The target was the glycine cleavage system H protein of Phenylobacterium zucineum: MRFTKDHEWVALDGDVATIGITAHAAEQLGDVVFVEVPEVGRQVKAGDAFAVVESVKAASDVYAPVTGEVVEANEALSGAPETVNAEPEAGGWFAKVRVADPAELDGLMDKAAYDAFVANS

The starting binder was a nanobody (VHH): DVQLVESGGGSVQAGGSLRLSCAASGKISDIKAFGWFRQAPGKEREGVAAGSGKFRVAYYADSVKGRFTVSLDNAENTVYLQMNSLKPEDTALYYCAARVTRSGPYYDPEVYDYWGQGTQVTVSS

The predicted pose of the binder on its target:
């Protein structure tokens, strides 16, 4: 699992990356009440805002950590946005992207680096 | 270029109600959220209420929750703050604010880009 400085996680299985927000991000947001996931078939570039999460006290864009095509989106979050708080790094995933350039993951943090990043924030 | 004009301030007895209005004009299509802030003399400006995304989500400070309601008239591009059960501690200069950045806490004045001039609310005992 890889991590961004914008608190997204990425889990790669073959050429398909599953993407969500970290437990830290979900905790900082508070109670999530709205999620907008990307459309399947959308082409994204690393750094694009491609999803939205909103809580009772804050909003956040979710940025694509990789370049590729959205091949799956978690539509269940529209009806159950609290899943992002309950299972942020499991059932709370936002989208799956078929990765165009796997080398983009080399620039992302591993868990130890991410934990250090959060601790120094 | 966004311009915000507040109105509806005034004096009221404790327990009374006021409705503040904020008329937005200019390049308002870029706005991601509107917020109401207030500042009493000698205190820091504090977030009171806010709404995002045509107000599908509304934020309220704990001190006003249950008493204040924020709303948006999309057709008139006007944000309202309905203030009920007013208390002397609600006395402050009230500001409307708007932000073009989606990310960040609704109560943080530093994430807001455009500000009105403020409207005075005075609540007497």
């Amino acid at each position: 699992m890889r991590f961004t400085k914008d608190h997204e996680w990425v889990a790669l299985d073959g050429d398909v990356a599953t993407i969500g927000i970290t437990a830290h991000a979900a905790e900082q947001l508070g109670d999530v009440v709205f999620v907008e996931v990307p459309e399947v078939g959308r082409q994204v570039k690393a750094g694009d805002a491609f999803a939205v999460v909103e809580s009772v006290k804050a909003a956040s864009d979710v940025y694509a950590p990789v370049t590729g095509e959205v091949v799956e989106a978690n539509e269940a979050l529209s009806g159950a946005p609290e899943t992002v708080n309950a299972e942020p790094e499991a059932g709370g995933w936002f989208a799956k992207v078929r990765v165009a350039d796997p080398a983009e993951l080399d620039g992302l943090m591993d868990k130890a680096a991410y934990d250090a990043f959060v601790a120094n924030s | 270029d966004v311009q915000l004009v507040e109105s509806g301030g005034g004096s009221v007895q404790a327990g009374g109600s006021l409705r503040l209005s904020c008329a937005a004009s200019g390049k308002i299509s870029d706005i991601k959220a509107f917020g109401w802030f207030r500042q009493a003399p000698g205190k820091e400006r504090e977030g009171v209420a806010a709404g995002s995304g045509k107000f599908r989500v509304a934020y309220y400070a704990d001190s006003v929750k249950g008493r204040f309601t924020v709303s948006l008239d999309n057709a008139e591009n006007t944000v309202y703050l309905q203030m009920n059960s007013l208390k002397p501690e609600d006395t402050a200069l009230y500001y409307c604010a708007a932000r073009v950045t989606r990310s960040g806490p609704y109560y943080d004045p530093e994430v807001y880009d455009y500000w009105g001039q403020g409207t005075q609310v005075t609540v007497s005992s």

The site comprised strand residues Val33, Phe34, Val52, Glu54, Ala59, Ser60, Asp61 and Tyr63 of the target, along with its loop from Ser55 to Ala58. The binder faced it with CDR2 and CDR3. Numbering runs sequentially along each chain, without an antibody scheme. All structures and binding effects here were inferred by computation, not observed. Each step made replacements in the parent, the best binder up to that point.

Step 1 was R56N/Y59D, in CDR2. Arg56 had rested on the target's Phe34 and formed a salt bridge with its Glu54, while Tyr59 lay against target Lys57. The predicted effect on binding was strongly detrimental, and no reliable pose emerged. Shortening both side chains and adding negative charge near Glu54 may have been responsible, but the two replacements could not be separated.

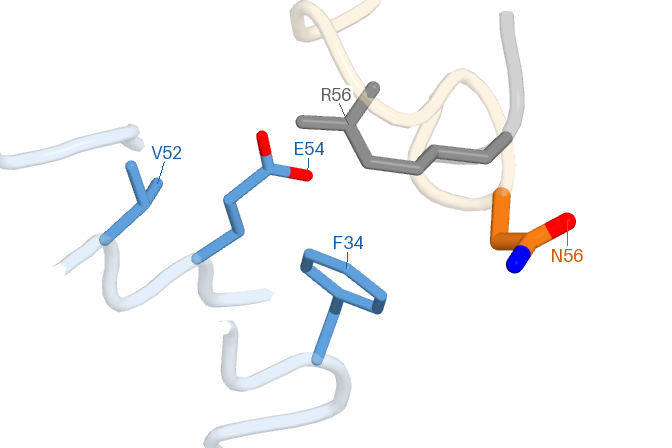
R56N near target Phe34, Val52 and Glu54, with the old side chain gray, the new one orange and target residues blue. These views use one predicted model apiece and draw its polar contacts as dashes; a bond that most other predictions lack is treated as absent in the text.

Step 2 made S52R at a CDR2 serine that hydrogen-bonded to target Glu54. With S52R in place, the binder was predicted to underperform the parent badly. It could not be placed with confidence. Arginine complements glutamate in charge, but probably did not fit the space that serine had occupied.

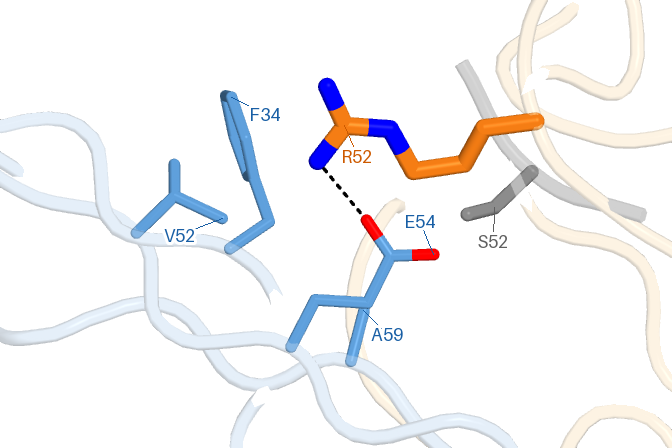
S52R beside target Phe34, Val52, Glu54 and Ala59.

Step 3 introduced K32Y in CDR1, where Lys32 had no consistent contact with the target. When assessed, the variant was predicted to fall far short of the parent and lacked a dependable pose. The contacts did not explain this, although losing a positive charge near an acidic site could have mattered.

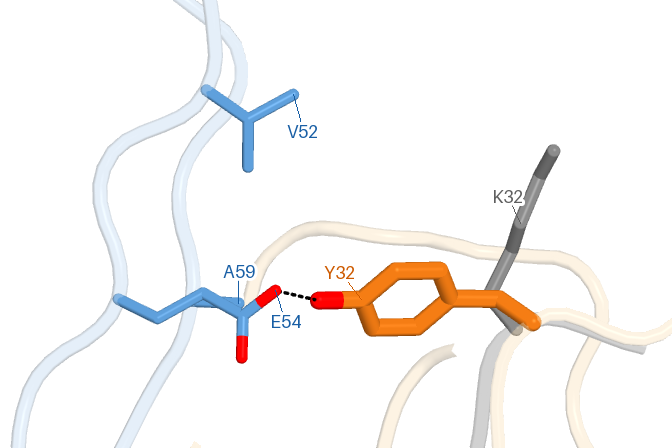
K32Y with target Val52, Glu54 and Ala59.

Step 4 combined V57K/S103G. Val57 in CDR2 had packed against target Val33 and Glu54, and Ser103 in CDR3 had hydrogen-bonded to the backbone of target Asp61. The computed binding outlook was sharply negative, with no trustworthy complex. Lysine put a charge at a partly nonpolar contact and glycine removed a hydroxyl, so either could have done the damage.

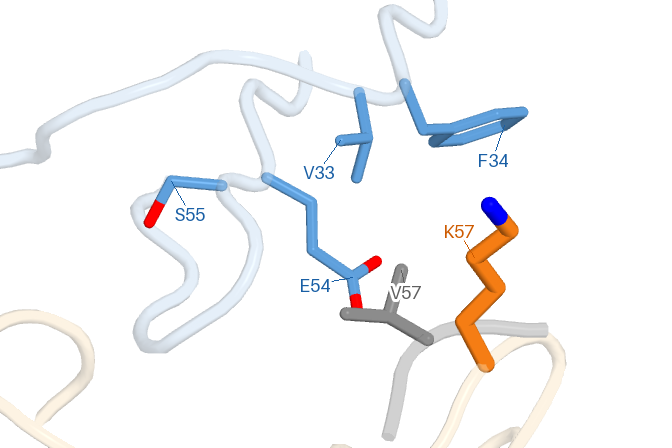
V57K near target Val33, Phe34, Glu54 and Ser55.

Step 5 was K54G/V57Y, both in CDR2. Lys54 had made no lasting target contact, whereas Val57 touched the target's Val33 and Glu54. For binding to the target, the pair was predicted to be beneficial, and this variant became the parent. Gly54 likewise made no steady contact, and Tyr57 lay against Val33 alone. Elsewhere, the binder's Tyr106 gained packing against target Val56, and its Arg56 lost the salt bridge to Glu54. An aromatic ring may have covered Val33 better, or glycine may have let the loop settle differently.

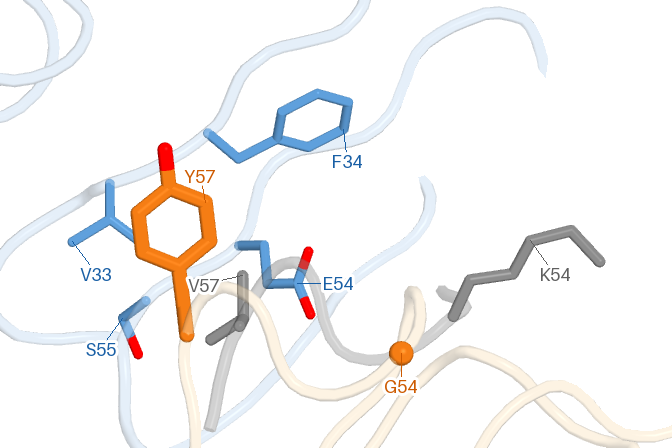
V57Y and K54G with target Val33, Phe34, Glu54 and Ser55.

Step 6 made Y107R in CDR3, where Tyr107 leaned on target Lys57. By the model's reckoning, the variant was a much weaker binder than the parent, and its position on the target was unresolved. A ring can lie along the hydrocarbon stem of lysine, whereas arginine probably brought like charges together.

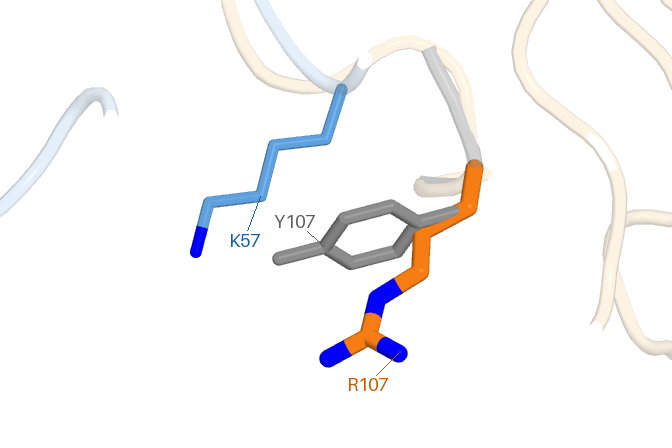
Y107R, overlaid on the parent's pose, beside target Lys57.

Step 7 was S103T, at the CDR3 serine bonded to the backbone of target Asp61. Its computed effect on binding was favorable, and it was carried forward. Thr103 kept the hydrogen bond and added packing against target Ser60, although the binder's Tyr107 no longer packed against Lys57. Threonine retains a hydroxyl and adds a methyl group, which plausibly filled a small gap along the strand.

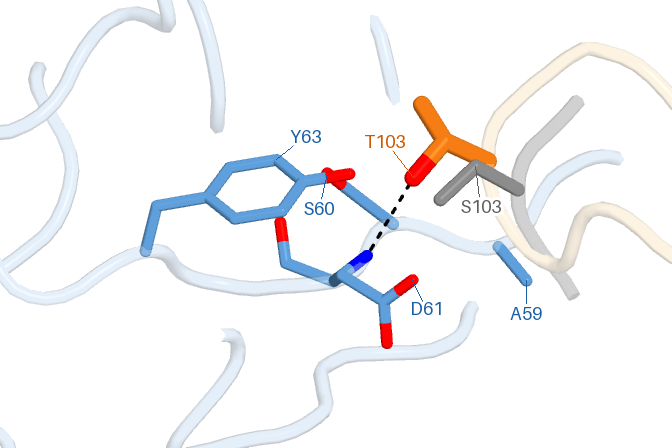
S103T alongside target Ala59, Ser60, Asp61 and Tyr63.

Step 8 paired S52R/Y106I. Ser52 had hydrogen-bonded to target Glu54. Tyr106 in CDR3 had covered the target from Val56 to Ala59, with a backbone-to-backbone hydrogen bond to Lys57. With both replacements in place, the binder was expected to do far worse than the parent, and no credible pose was found. S52R alone had already had that effect, so little could be learned about isoleucine.

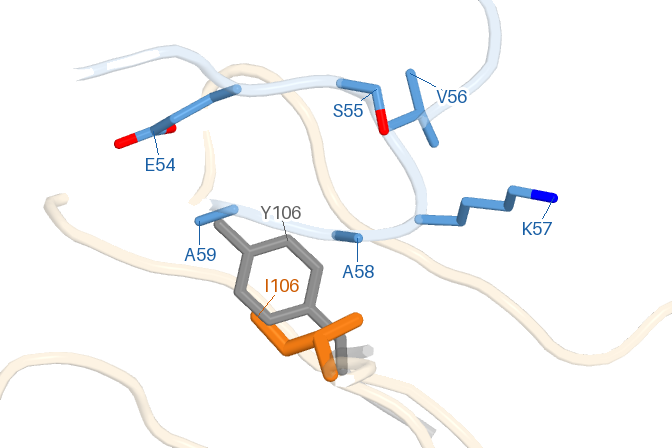
Y106I, superimposed on the parent's pose, with the target stretch from Glu54 to Ala59.

Step 9 brought together K32Y/S52R, replacing the lysine that had no steady target contact and the serine bonded to target Glu54. On assessment, predicted binding lay far below the parent's, without a settled pose. Each replacement had been unfavorable alone, and neither combining them nor using the newer parent rescued them.

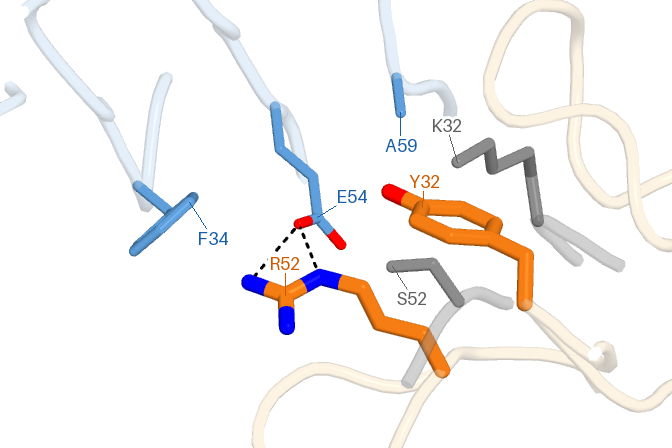
S52R and K32Y with target Phe34, Glu54 and Ala59.

Step 10 was Y57F/P105L. Tyr57 had rested on target Val33, and Pro105 in CDR3 had only grazed target Lys57 and Ala58. The predicted binding outlook was about neutral, and the parent was retained. Phe57 still met Val33, while Leu105 now packed against Lys57. Unless the two effects offset each other, the tyrosine hydroxyl was dispensable and the added leucine contact was worth little.

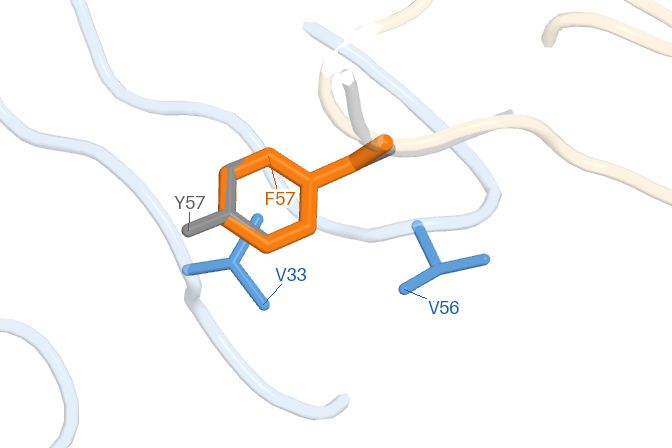
Y57F with target Val33 and Val56.

Step 11 made Y59L/Y106W. Tyr59 had lain against target Lys57, and Tyr106 had covered target Val56 to Ala59 while bonding to the Lys57 backbone. For binding, the pair was computed to be very harmful. The binder adopted a different pose, with Leu59 against target Asp15, Val99 and Pro102, and the Trp106 backbone hydrogen-bonded to that of target Ala100. These contacts lay away from the original site, suggesting that the two tyrosines, or one of them, had helped hold the binder there.

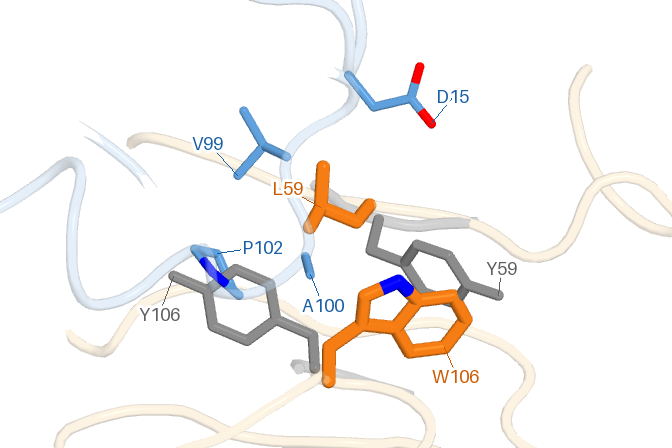
Y106W and Y59L, with the parent laid onto the new pose, near target Asp15, Val99, Ala100 and Pro102.

Step 12 was R56W/Y106D. Arg56 by then merely brushed target Phe34, while Tyr106 spanned target Val56 to Ala59. The model judged this variant a far weaker binder than the parent and gave it no convincing placement. Aspartate would have traded a broad ring for a short, charged group near target Glu54, though the bulky tryptophan may also have interfered.

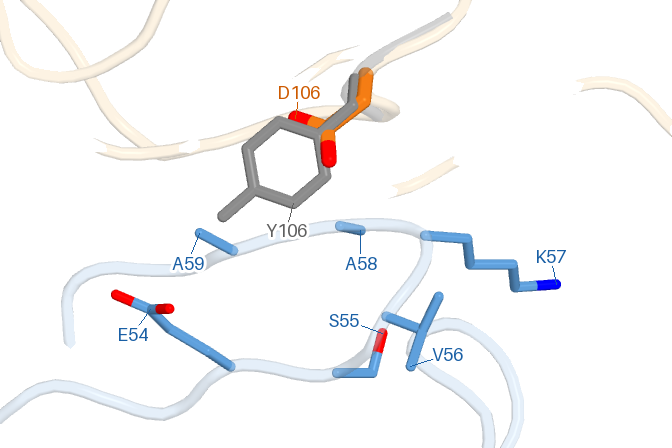
Y106D, overlaid on the parent's pose, with target residues Glu54 to Ala59.

Step 13 combined G53P/T103S. Gly53 in CDR2 had no persistent target contact, and Thr103 touched target Ser60 and bonded to the Asp61 backbone. The modelled effect on binding was detrimental, though the pose survived. Ser103 kept the hydrogen bond but lost the Ser60 packing, and Pro53 made no steady contact. This agreed with the advantage of threonine in step 7, although proline may also have strained CDR2.

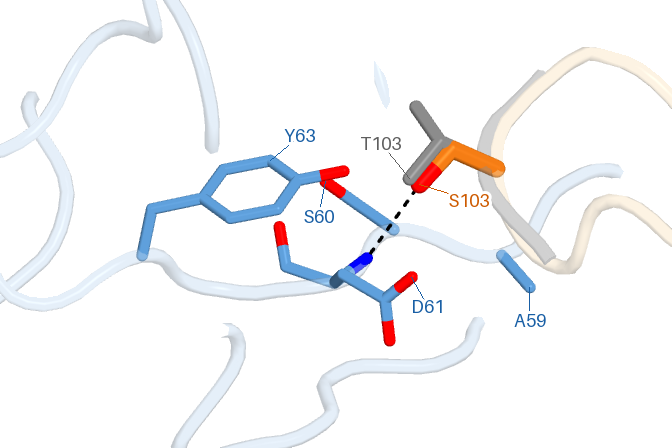
T103S beside target Ala59, Ser60, Asp61 and Tyr63.

Step 14 introduced Y57V/G104W. Tyr57 had contacted target Val33, and Gly104 in CDR3 had formed a main-chain hydrogen bond with the backbone of target Ala59. With these in place, the binder was predicted to trail the parent by a wide margin, and no firm pose was obtained. Valine at 57 had been compatible with the starting pose, so tryptophan was the likelier cause, perhaps because the closely approaching backbones left it no room.

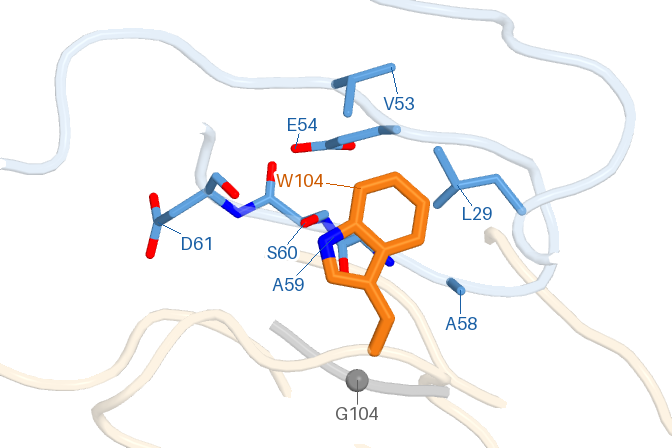
G104W, superimposed on the parent's pose, among target Leu29, Val53, Glu54 and Ala58 to Asp61.

Step 15 was T103R/Y106F. Thr103 had engaged target Ser60 and the Asp61 backbone, and Tyr106 the stretch from target Val56 to Ala59. Once assessed, the variant was expected to bind much more weakly than the parent, with no reliable pose. Arginine may have been too long for the threonine's niche. Phenylalanine removed only a hydroxyl, but its own effect remained unknown.

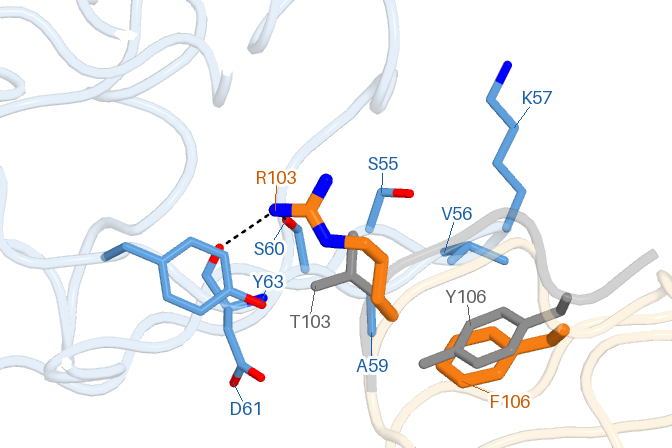
Y106F and T103R with target Ser55 to Lys57, Ala59 to Asp61, and Tyr63.

Step 16 made T103E/Y106I, replacing the same threonine at target Ser60 and Asp61 and the same tyrosine across Val56 to Ala59. The computed outlook was strongly negative, and the complex was again unresolved. Glutamate could have been repelled by target Asp61, and branched isoleucine may have covered the loop poorly. Neither was tested alone.

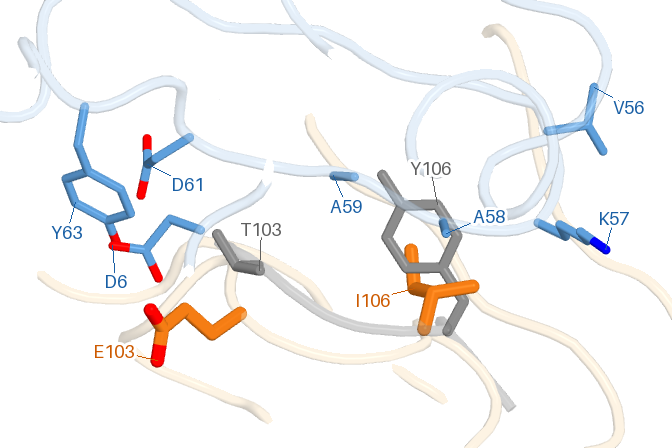
Y106I and T103E, overlaid on the parent's pose, with target Asp6, Val56 to Ala59, Asp61 and Tyr63.

The best design overall was the parent from step 7, carrying K54G/V57Y/S103T: DVQLVESGGGSVQAGGSLRLSCAASGKISDIKAFGWFRQAPGKEREGVAAGSGGFRYAYYADSVKGRFTVSLDNAENTVYLQMNSLKPEDTALYYCAARVTRTGPYYDPEVYDYWGQGTQVTVSS

It was predicted to bind better than the starting nanobody, with moderate confidence in the modelled interface.

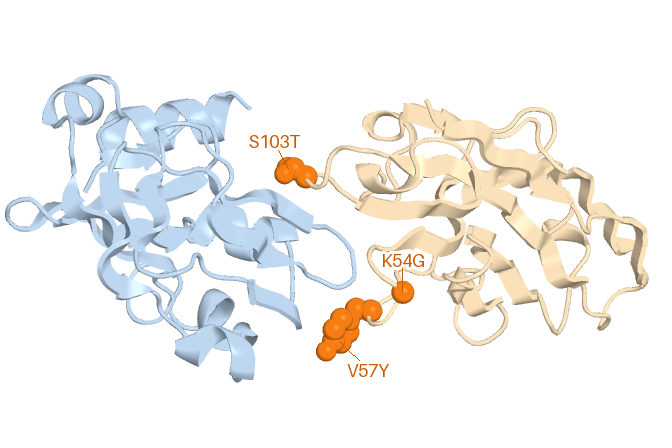
The final complex, with the target pale blue, the binder pale orange and the side chains that differ from the start as orange spheres.

The predictions favored a binder whose CDR3 lay closely along the target from Val56 to Asp61. Arg102, which was never varied, packed against target Val52 and Asp61 and formed a salt bridge with the latter. Position 103 suited a small hydroxyl side chain that bonded to the Asp61 backbone, preferably threonine, which also reached Ser60. Gly104 paired with the Ala59 backbone, and Tyr106 covered the neighboring loop while bonding to the backbone of Lys57. In CDR2, the favored arrangement was a small hydrogen-bonding residue at 52 for target Glu54, an aromatic ring at 57 for Val33, here accompanied by Gly54, and Tyr59 against target Lys57.

The clearest replacements to avoid, each predicted to be very harmful alone, were arginine at binder position 52 or 107 and tyrosine at 32. Evidence from paired replacements also argued against bulk at 104, long charged side chains at 103, lysine at 57, and giving up Tyr59 or Tyr106, although none of those effects was isolated.